# An antibody Fv against a Xanthomonas DUF1311 protein

The target is a DUF1311 domain-containing protein from Xanthomonas. Its site comprises a loop, the helices on either side, and part of a second loop.

Target sequence: MRARRDIALAVLLTPPGLAEAACTIPAEVDPEHHAGFCALPQEIRAFVARQDVCTHFAGEEPYAAARRRELETAMAKYCDGNEATWATLRAKYRQNPLRDAWLDRYGEDAGLDVP

Starting Fv: VH: EVQLVQSGPELKKPGASVKVSCKASGYSFIFSLINWVRQAPGQGLEWMGWIETFEGKPTYADDFKGRFVFSLDTSVSTAYLQISSLKAEDTAVYYCERGQKPVNWGQGTLVTVSS VL: DIQVTQSPSSLSASVGDRVTITCITSTDVEIYLNWYQQKPGKVPKLLISGGTTLQPGVPSRFSGSGSGTDFTLTISSLQPEDVATYYCLQGLKLPFTFGQGTKVEIK

The predicted pose of the binder on its target:
């Protein structure tokens, strides 16, 4: 018996045997965005991973026209719709101080809050 | 320093397989482009194709579709070229090349296919 | 496939000579032509990208010119360390295609 059950709740937040969604930050997420990333709601984590991919491809200078066309396709895949999703996330989390603060710093760094 | 270090020379019989490795260092592997280039003895350079490392999608020149497979292990920043059903005409030096700034070549891997 | 024809296939020149190597492509490749140097026993090295852009660390005696279908690599004053095979590569359309190479030797 283990009533033990409620103590286990506190311990379960620390035991190595509880691998419930141990946060692995996707490799595409820029290291400067890692702080606090794993505490974010999934929709914000997904957006940040997508936006960071968009930023990386947009920043590459290709040596060949075929690579340039490939980058244009990748930017369409990973950048299209991001401004609209960003606006939705900012509105959704406006009243959540921790999330809004995180998004505010991210938006400044990623250039998303340009009027 | 960007570096590409390839595996050592291979001596194989017809019908065997070989896997050439190309380990990258000095830059972020996830958003890169790796070309594979062949040079048969006494011959010129021949572009075989490339693999982009984010989605791991290879592109092959027509003459290299089939027996030639590009792959990755991103956990060790390594690209691979596998050649199956080796033929005598596969005897060549195989280079990996970073297709982005800064452009760097691996040192080449001699694959010799001989009865 | 875009054919890329280099000329000459080999040449022999004296130290100090001006050397010119030409690449002609079967279709317009805009500016997407690179020049590579491969010294004997060494890996290829990019000298010039985009027809004219000299890469960092490449001596200024090397220059590239041309666009479209006609491209030229020039060595203004050949040096002993320039003994190599030179290749051009078109990068407009897949598959990328190299010229057959130009072997440069000292007399």
């Amino acid at each position: 018996m283990r009533a033990r059950r409620d103590i286990a709740l506190a311990v379960l937040l620390t035991p190595p045997g509880l691998a419930e969604a141990a946060c692995t930050i996707p490799a595409e997420v820029d290291p400067e965005h890692h702080a606090g990333f794993c505490a974010l709601p999934q929709e914000i984590r997904a957006f940040v991973a997508r936006q960071d991919v968009c930023t990386h491809f947009a920043g590459e200078e290709p040596y060949a026209a075929a690579r340039r066309r490939e980058l244009e396709t990748a930017m369409a895949k990973y950048c299209d719709g991001n401004e609209a999703t960003w606006a939705t996330l900012r509105a959704k989390y406006r009243q959540n101080p921790l999330r809004d603060a995180w998004l505010d710093r991210y938006g400044e760094d990623a250039g998303l809050d340009v009027p | 320093e960007v570096q590409l270090v390839q595996s050592g020379p291979e001596l194989k019989k017809p019908g065997a397989s070989v896997k050439v490795s190309c380990k990258a260092s000095g830059y972020s592997f996830i958003f890169s482009l790796i070309n594979w280039v062949r040079q048969a003895p006494g011959q010129g350079l021949e572009w075989m194709g490339w693999i982009e490392t984010f989605e791991g999608k290879p592109t092959y020149a027509d003459d290299f579709k089939g027996r030639f497979v590009f792959s990755l292990d991103t956990s060790v920043s390594t690209a691979y070229l596998q050649i199956s059903s080796l033929k005598a005409e596969d005897t060549a030096v195989y280079y990996c090349e970073r297709g982005q700034k800064p452009v760097n070549w691996g040192q080449g891997t001699l694959v010799t296919v001989s009865s | 496939d875009i054919q890329v024809t280099q000329s000459p296939s080999s040449l022999s020149a004296s130290v100090g000579d001006r050397v010119t190597i030409t690449c002609i492509t079967s279709t317009d490749v805009e500016i997407y032509l690179n020049w590579y140097q491969q010294k004997p026993g060494k890996v290829p090295k990019l000298l010039i990208s985009g027809g004219t852009t000299l890469q960092p660390g490449v001596p200024s005696r090397f220059s590239g010119s041309g666009s479209g279908t006609d491209f030229t690599l020039t060595i203004s004053s050949l040096q002993p360390e320039d003994v190599a095979t030179y290749y051009c590569l078109q990068g407009l359309k897949l598959p990328f295609t190299f010229g057959q190479g130009t072997k440069v030797e000292i007399k």

The central loop runs from E60 through Y63 to A64. The preceding helix presents V53, H56 and F57, the following one presents A65 to R68, E70, K77 and Y78, and the second loop adds A27 and E28.

All structures and binding effects described here are computed, and none is measured. Binder residues carry H: or L: for the heavy or light chain, target residues have no prefix, and numbering is sequential along each chain. Each candidate is made from, and compared with, the template, meaning the best design so far.

## The central loop and the helix after it

Should H:E52D be made, recognition of the target is predicted to deteriorate. H:E52, in CDR-H2, only grazes R67. Aspartate keeps the charge on a shorter side chain, but this candidate cannot be placed reliably on the target, so contacts do not explain the loss.

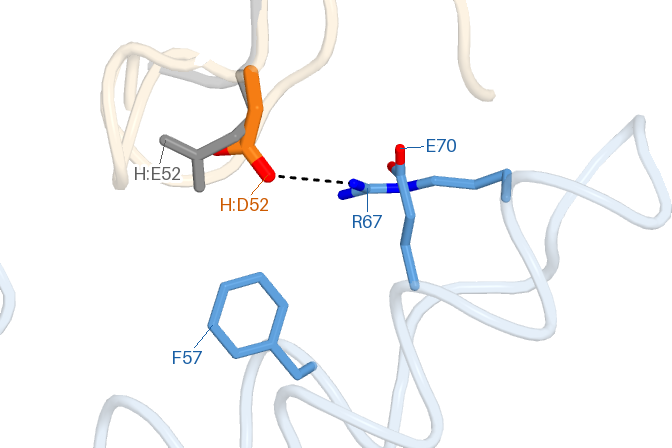
H:E52D near F57, R67 and E70, with the old side chain gray, the new one orange and target residues blue. Each close-up shows one of several predicted models, with close polar atoms joined by dashes; a bond that most other predictions lack is treated as absent in the text.

What H:I30V, H:L33E, H:K101S and L:F96V produce together is far weaker predicted binding. The original residues rest against A27 and E28, R67, Y63, and A64 and A66, respectively. Each mutation removes nonpolar surface, a plausible cost, but there is no dependable model of the complex and no single culprit.

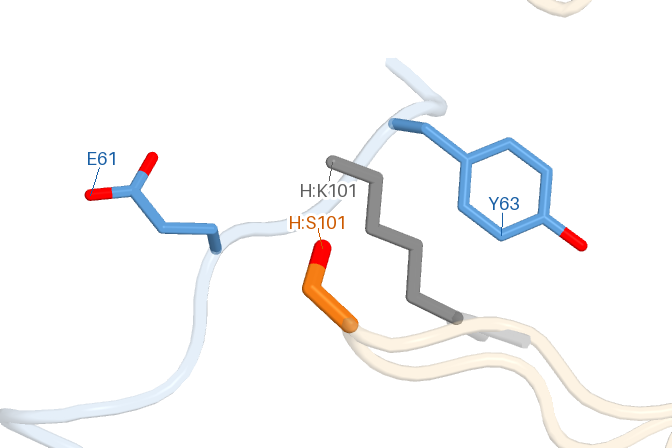
H:K101S beside target E61 and Y63.

The L:Y32W variant is predicted to bind the target better. In CDR-L1, tyrosine lies against A64 and A65 and hydrogen-bonds to R68. Tryptophan gives up that bond but spreads across Y63, A64, A65 and R68, suggesting that broad ring contact is worth more here than the hydroxyl. This candidate becomes the template.

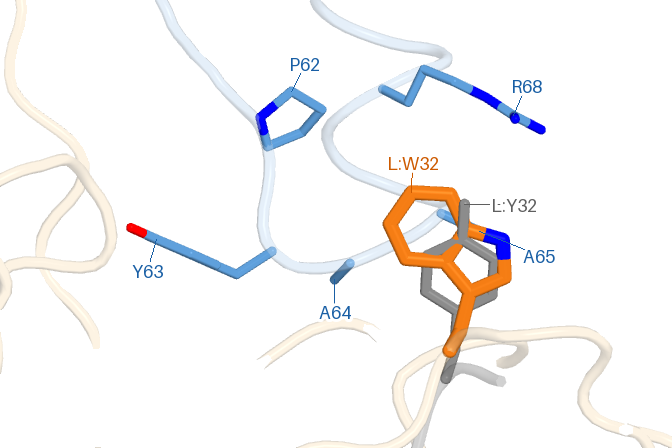
L:Y32W with target P62, Y63, A64, A65 and R68.

## The patch around V53 and F57

If H:F54I is introduced, the predicted verdict for binding is impairment. The CDR-H2 phenylalanine touches E28, V53, F57 and Y78. Isoleucine keeps all but E28, while H:E52 now sits near the like-charged E70. Reduced coverage and charge repulsion may both contribute.

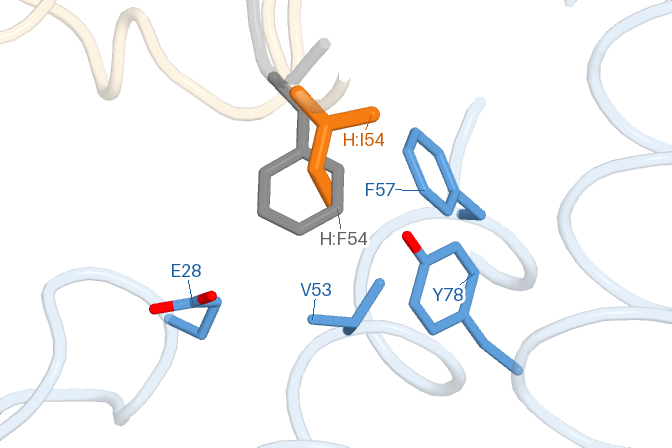
H:F54I among target E28, V53, F57 and Y78.

Should H:F31I be made, recognition is expected to deteriorate sharply. H:F31, in CDR-H1, nestles among E28, V53, H56 and F57. The mutant yields no trustworthy complex, but a branched aliphatic side chain probably fits these aromatic neighbours less well than a flat ring does.

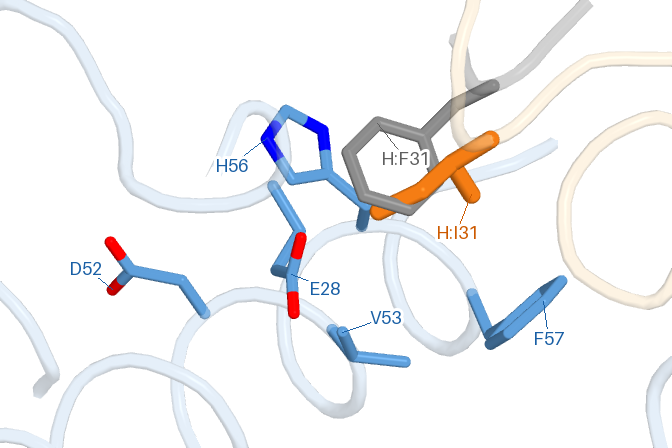
H:F31I with target E28, V53, H56 and F57.

What H:F31I, H:F54H, H:V103S and L:L92F produce is weaker modelled binding. H:I31 loses E28. H:H54 loses E28 and V53 but hydrogen-bonds to Y78, as H:E55 stops doing so. H:103 has no steady contact before or after, and L:92 keeps its backbone bond to R69. Elsewhere, H:E52 approaches E70 and H:E97 gains a hydrogen bond to Y63. Thinner packing may account for the loss, though why it is milder than with H:F31I alone is unclear. The template stays.

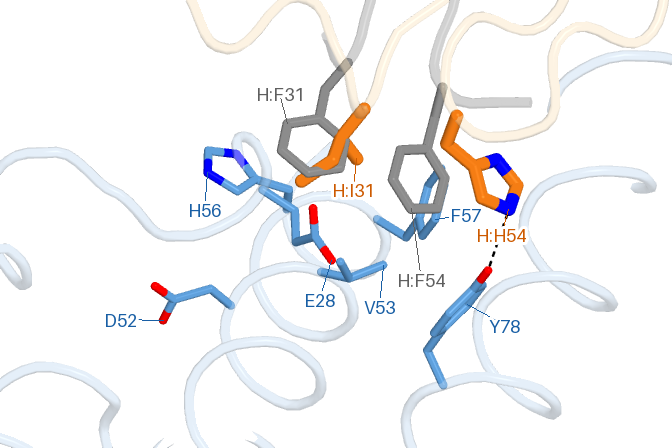
H:F31I and H:F54H facing target E28, V53, H56, F57 and Y78.

## The CDR-L3, CDR-L1 and CDR-H1 contacts

The L:G91A variant is predicted to bind better. This CDR-L3 position forms a backbone-to-backbone hydrogen bond with A65, which alanine preserves while adding a methyl group against A64. H:W50 also reaches A64, although L:F96 leaves A66. The methyl seems to fill a small gap, and the mutation joins the template.

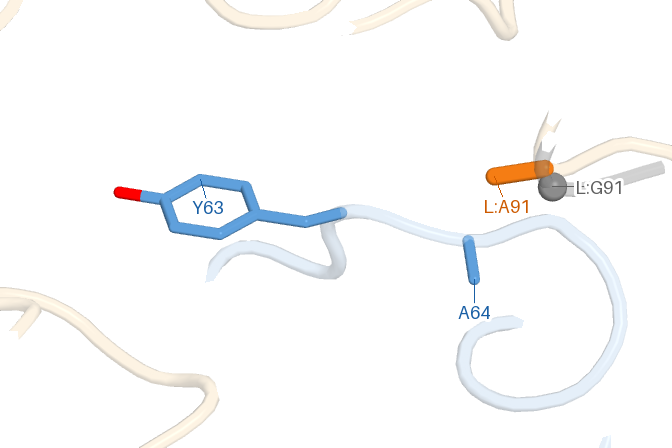
L:G91A next to target Y63 and A64.

If H:I30Y and L:W32M are introduced, the computed verdict is severe impairment. H:I30 lies on A27 and E28, while L:W32 covers P62 through A65 and R68. Tyrosine may crowd the first site and methionine may cover too little of the second, but neither is tested alone and the bound arrangement is uncertain.

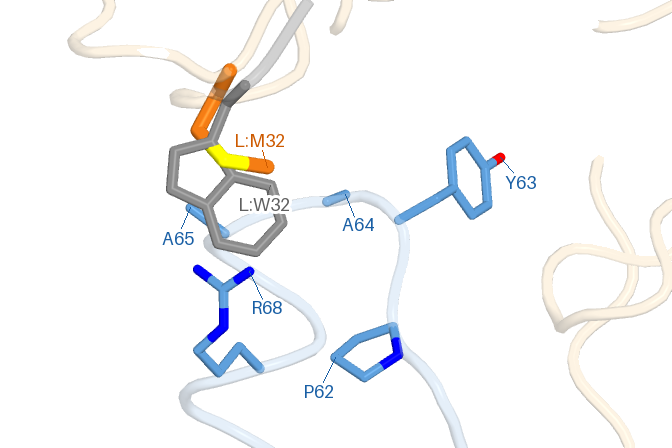
L:W32M with target P62 through A65 and R68.

Should H:F31H and L:L92F be made, recognition is predicted to deteriorate greatly. Histidine retains E28, V53 and H56 and adds a hydrogen bond to the E28 backbone, but loses F57. L:92 only brushes A65 and A66, plus R69 after mutation. The contacts suggest, without isolating it, that a polar bond is a poor exchange for hydrophobic packing at H:31.

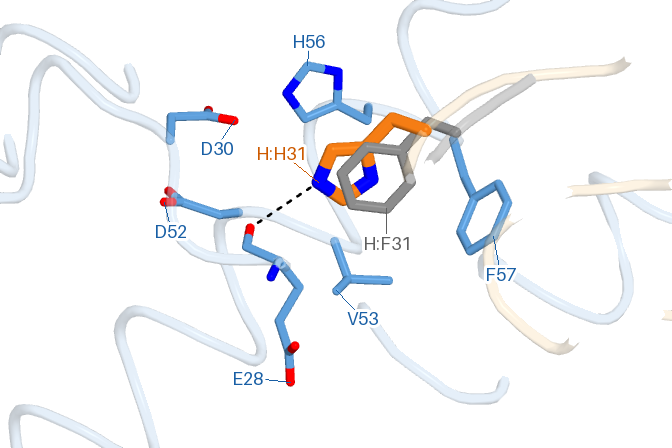
H:F31H among target E28, V53, H56 and F57.

What L:F96W produces is weaker predicted binding. Either ring at this CDR-L3 position meets A64, so the extra bulk gains no partner, and H:W50 loses its own contact with A64. The larger ring may get in its neighbour's way.

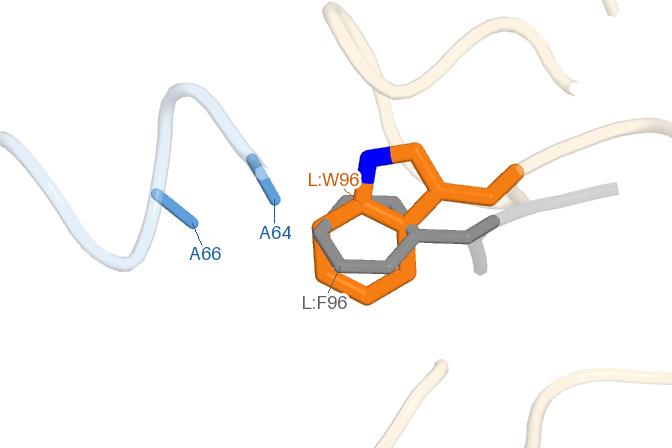
L:F96W beside target A64 and A66.

The variant with H:Q100H, H:K101M, L:A91I and L:F96K is expected to bind far worse. In CDR-H3, H:100 loses its hydrogen bond to E60, and H:101 its faint contact with E61 and Y63. L:I91 loses the A65 backbone bond and only skims A64, while L:K96 lies on Y63 instead of A64. H:W50 lets go of A66 and E70, though H:F54 gains E28. With so many anchors disturbed, the blame cannot be assigned.

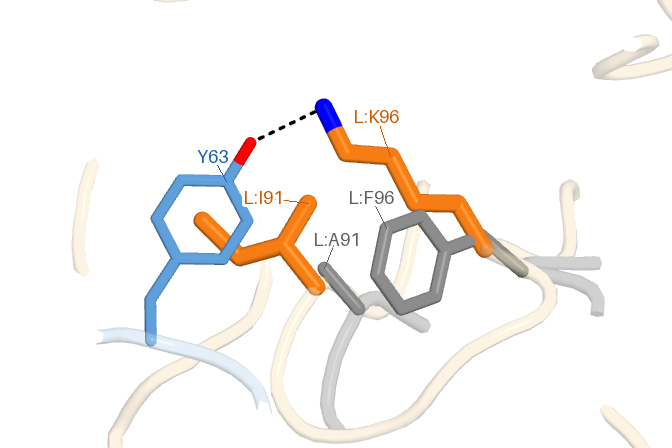
L:A91I and L:F96K near target Y63, with the old binder laid onto the new pose.

If H:F31E, H:K101I, L:A91M and L:F96L are introduced, the predicted verdict is heavy impairment. H:E31 loses the ring's packing and merely grazes H56 and E60, plausibly because a carboxylate suits neither a hydrophobic patch nor its acidic rim. L:M91 keeps the A65 bond and touches Y63 and A64, but L:L96 leaves A64 and, like H:I101, hardly reaches Y63. The binder shifts: H:I30 leaves A27 and E28, H:F54 trades Y78 for E28 and H56, and H:E55 meets F57. The template still carries only L:Y32W and L:G91A.

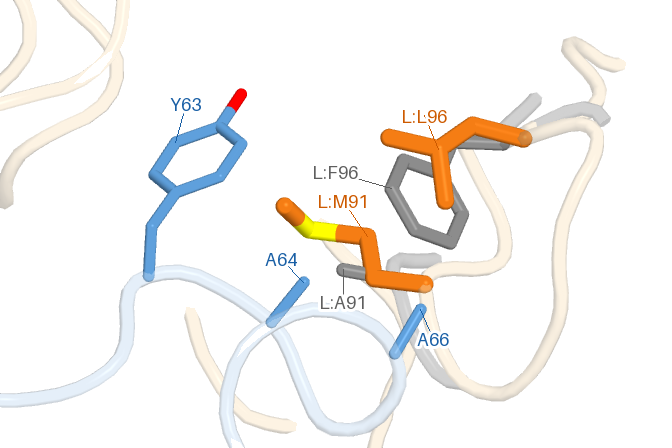
L:A91M and L:F96L with target Y63, A64 and A66.

## Polar contacts at Y63, K77 and Y78

Should L:N34V be made, modelled recognition deteriorates. The CDR-L1 asparagine hydrogen-bonds to the Y63 backbone, whereas valine can only lean on that residue. L:W32 loses P62, L:L46 loses Y63 and H:W50 loses A64, although H:E97 bonds to Y63 and L:F96 regains A66. The amide probably helps seat the central loop.

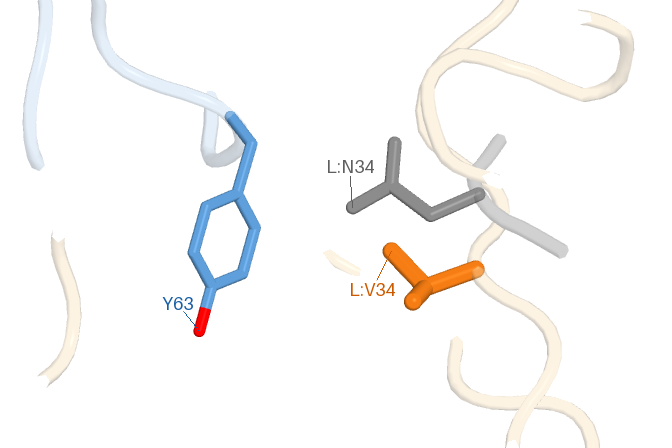
L:N34V against target Y63.

What H:E55Q produces is essentially unaltered predicted binding. The CDR-H2 glutamate forms a salt bridge with K77 and a hydrogen bond to Y78, while glutamine scarcely touches K77. Those bonds may barely repay the cost of taking polar groups out of water. The template keeps glutamate.

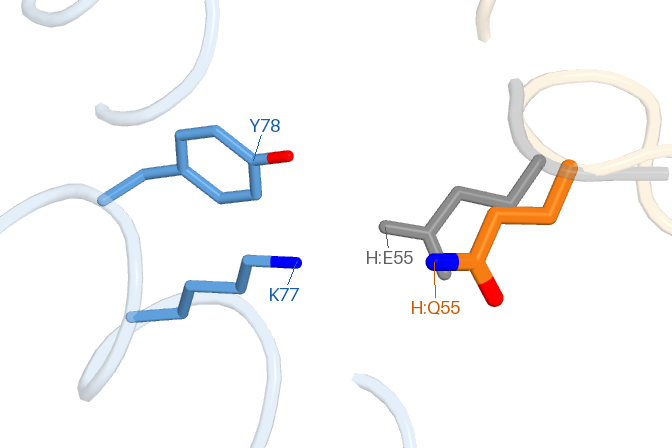
H:E55Q near target K77 and Y78.

## CDR-H3 and the central loop

The variant with H:G99F and H:V103N is predicted to bind better. Glycine hardly reaches Y63, whereas phenylalanine sits against both Y63 and A64. H:103 loosens its contact with Y63, and the H:K101 backbone gains a hydrogen bond to that residue. H:W50 loses E70, and H:E55 its bond to Y78. Enclosing the central loop may outweigh these losses, though neither mutation is isolated. Both enter the template.

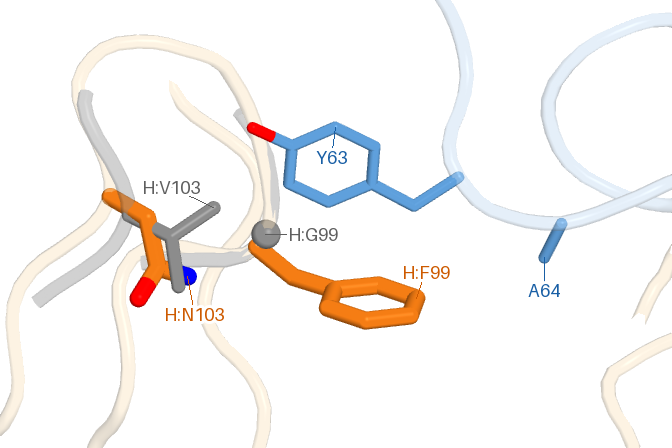
H:G99F and H:V103N around target Y63 and A64.

If H:Q100Y is introduced, the expected verdict is severe impairment. Glutamine both lies against E60 and hydrogen-bonds to it, while tyrosine keeps only the packing. H:E55 recovers its bond to Y78, evidently without compensating. The amide seems to place a donor where the E60 carboxylate can use it, and glutamine stays.

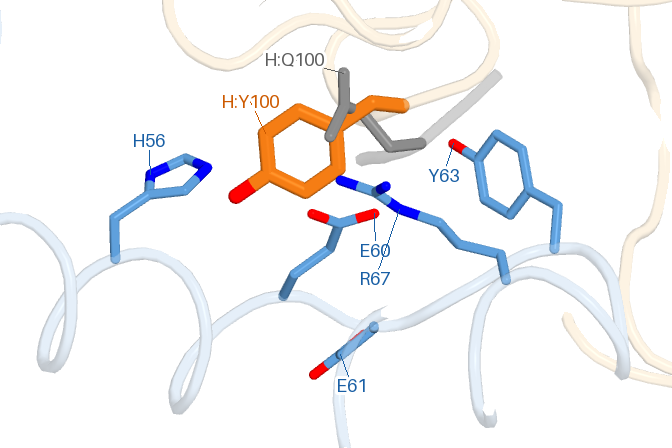
H:Q100Y with target H56, E60, E61, Y63 and R67.

Should H:S28N, H:K101P, L:G51A and L:L92G be made, recognition is predicted to improve. In CDR-H1, H:N28 hydrogen-bonds to the A27 backbone, where serine has no lasting contact. H:P101 replaces a salt bridge to E61 and a backbone bond to Y63 with packing against both, and may stiffen CDR-H3. L:51, in CDR-L2, makes no steady contact either way, and L:92 remains marginal. The credit belongs to the set, and all four are kept.

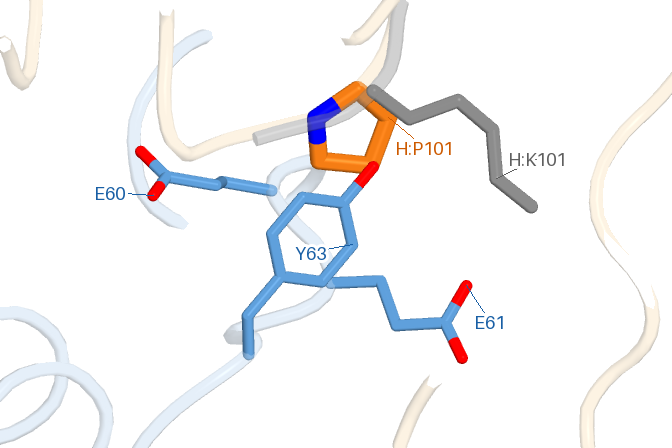
H:K101P beside target E60, E61 and Y63.

## The whole interface

The best design combines H:S28N, H:G99F, H:K101P, H:V103N, L:Y32W, L:G51A, L:G91A and L:L92G. It is predicted to bind far better than the starting Fv, through a confidently modelled interface.

Final Fv: VH: EVQLVQSGPELKKPGASVKVSCKASGYNFIFSLINWVRQAPGQGLEWMGWIETFEGKPTYADDFKGRFVFSLDTSVSTAYLQISSLKAEDTAVYYCERFQPPNNWGQGTLVTVSS VL: DIQVTQSPSSLSASVGDRVTITCITSTDVEIWLNWYQQKPGKVPKLLISGATTLQPGVPSRFSGSGSGTDFTLTISSLQPEDVATYYCLQAGKLPFTFGQGTKVEIK

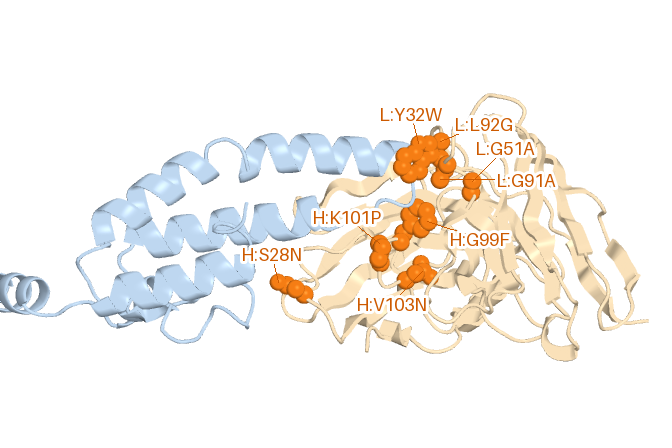
The final complex, with the target pale blue, the binder pale orange and side chains that differ from the start as orange spheres.

The predictions favor a close enclosure of Y63, A64 and A65. Single mutations support a broad tryptophan at L:32, a small alanine at L:91 with its backbone bond intact, and phenylalanine over tryptophan at L:96. H:F99 and H:P101 add to this enclosure, and H:N28 reaches A27, but their support comes only from combinations.

On the V53 and F57 patch, the predictions favor phenylalanine at H:54 and especially H:31, where every candidate with a replacement fares worse. They also favor amides at H:100, for E60, and L:34, for the Y63 backbone, while the salt bridge to K77 appears dispensable. They argue against replacing those phenylalanines with smaller or polar side chains, enlarging L:96, or trading either amide's hydrogen bond for packing alone.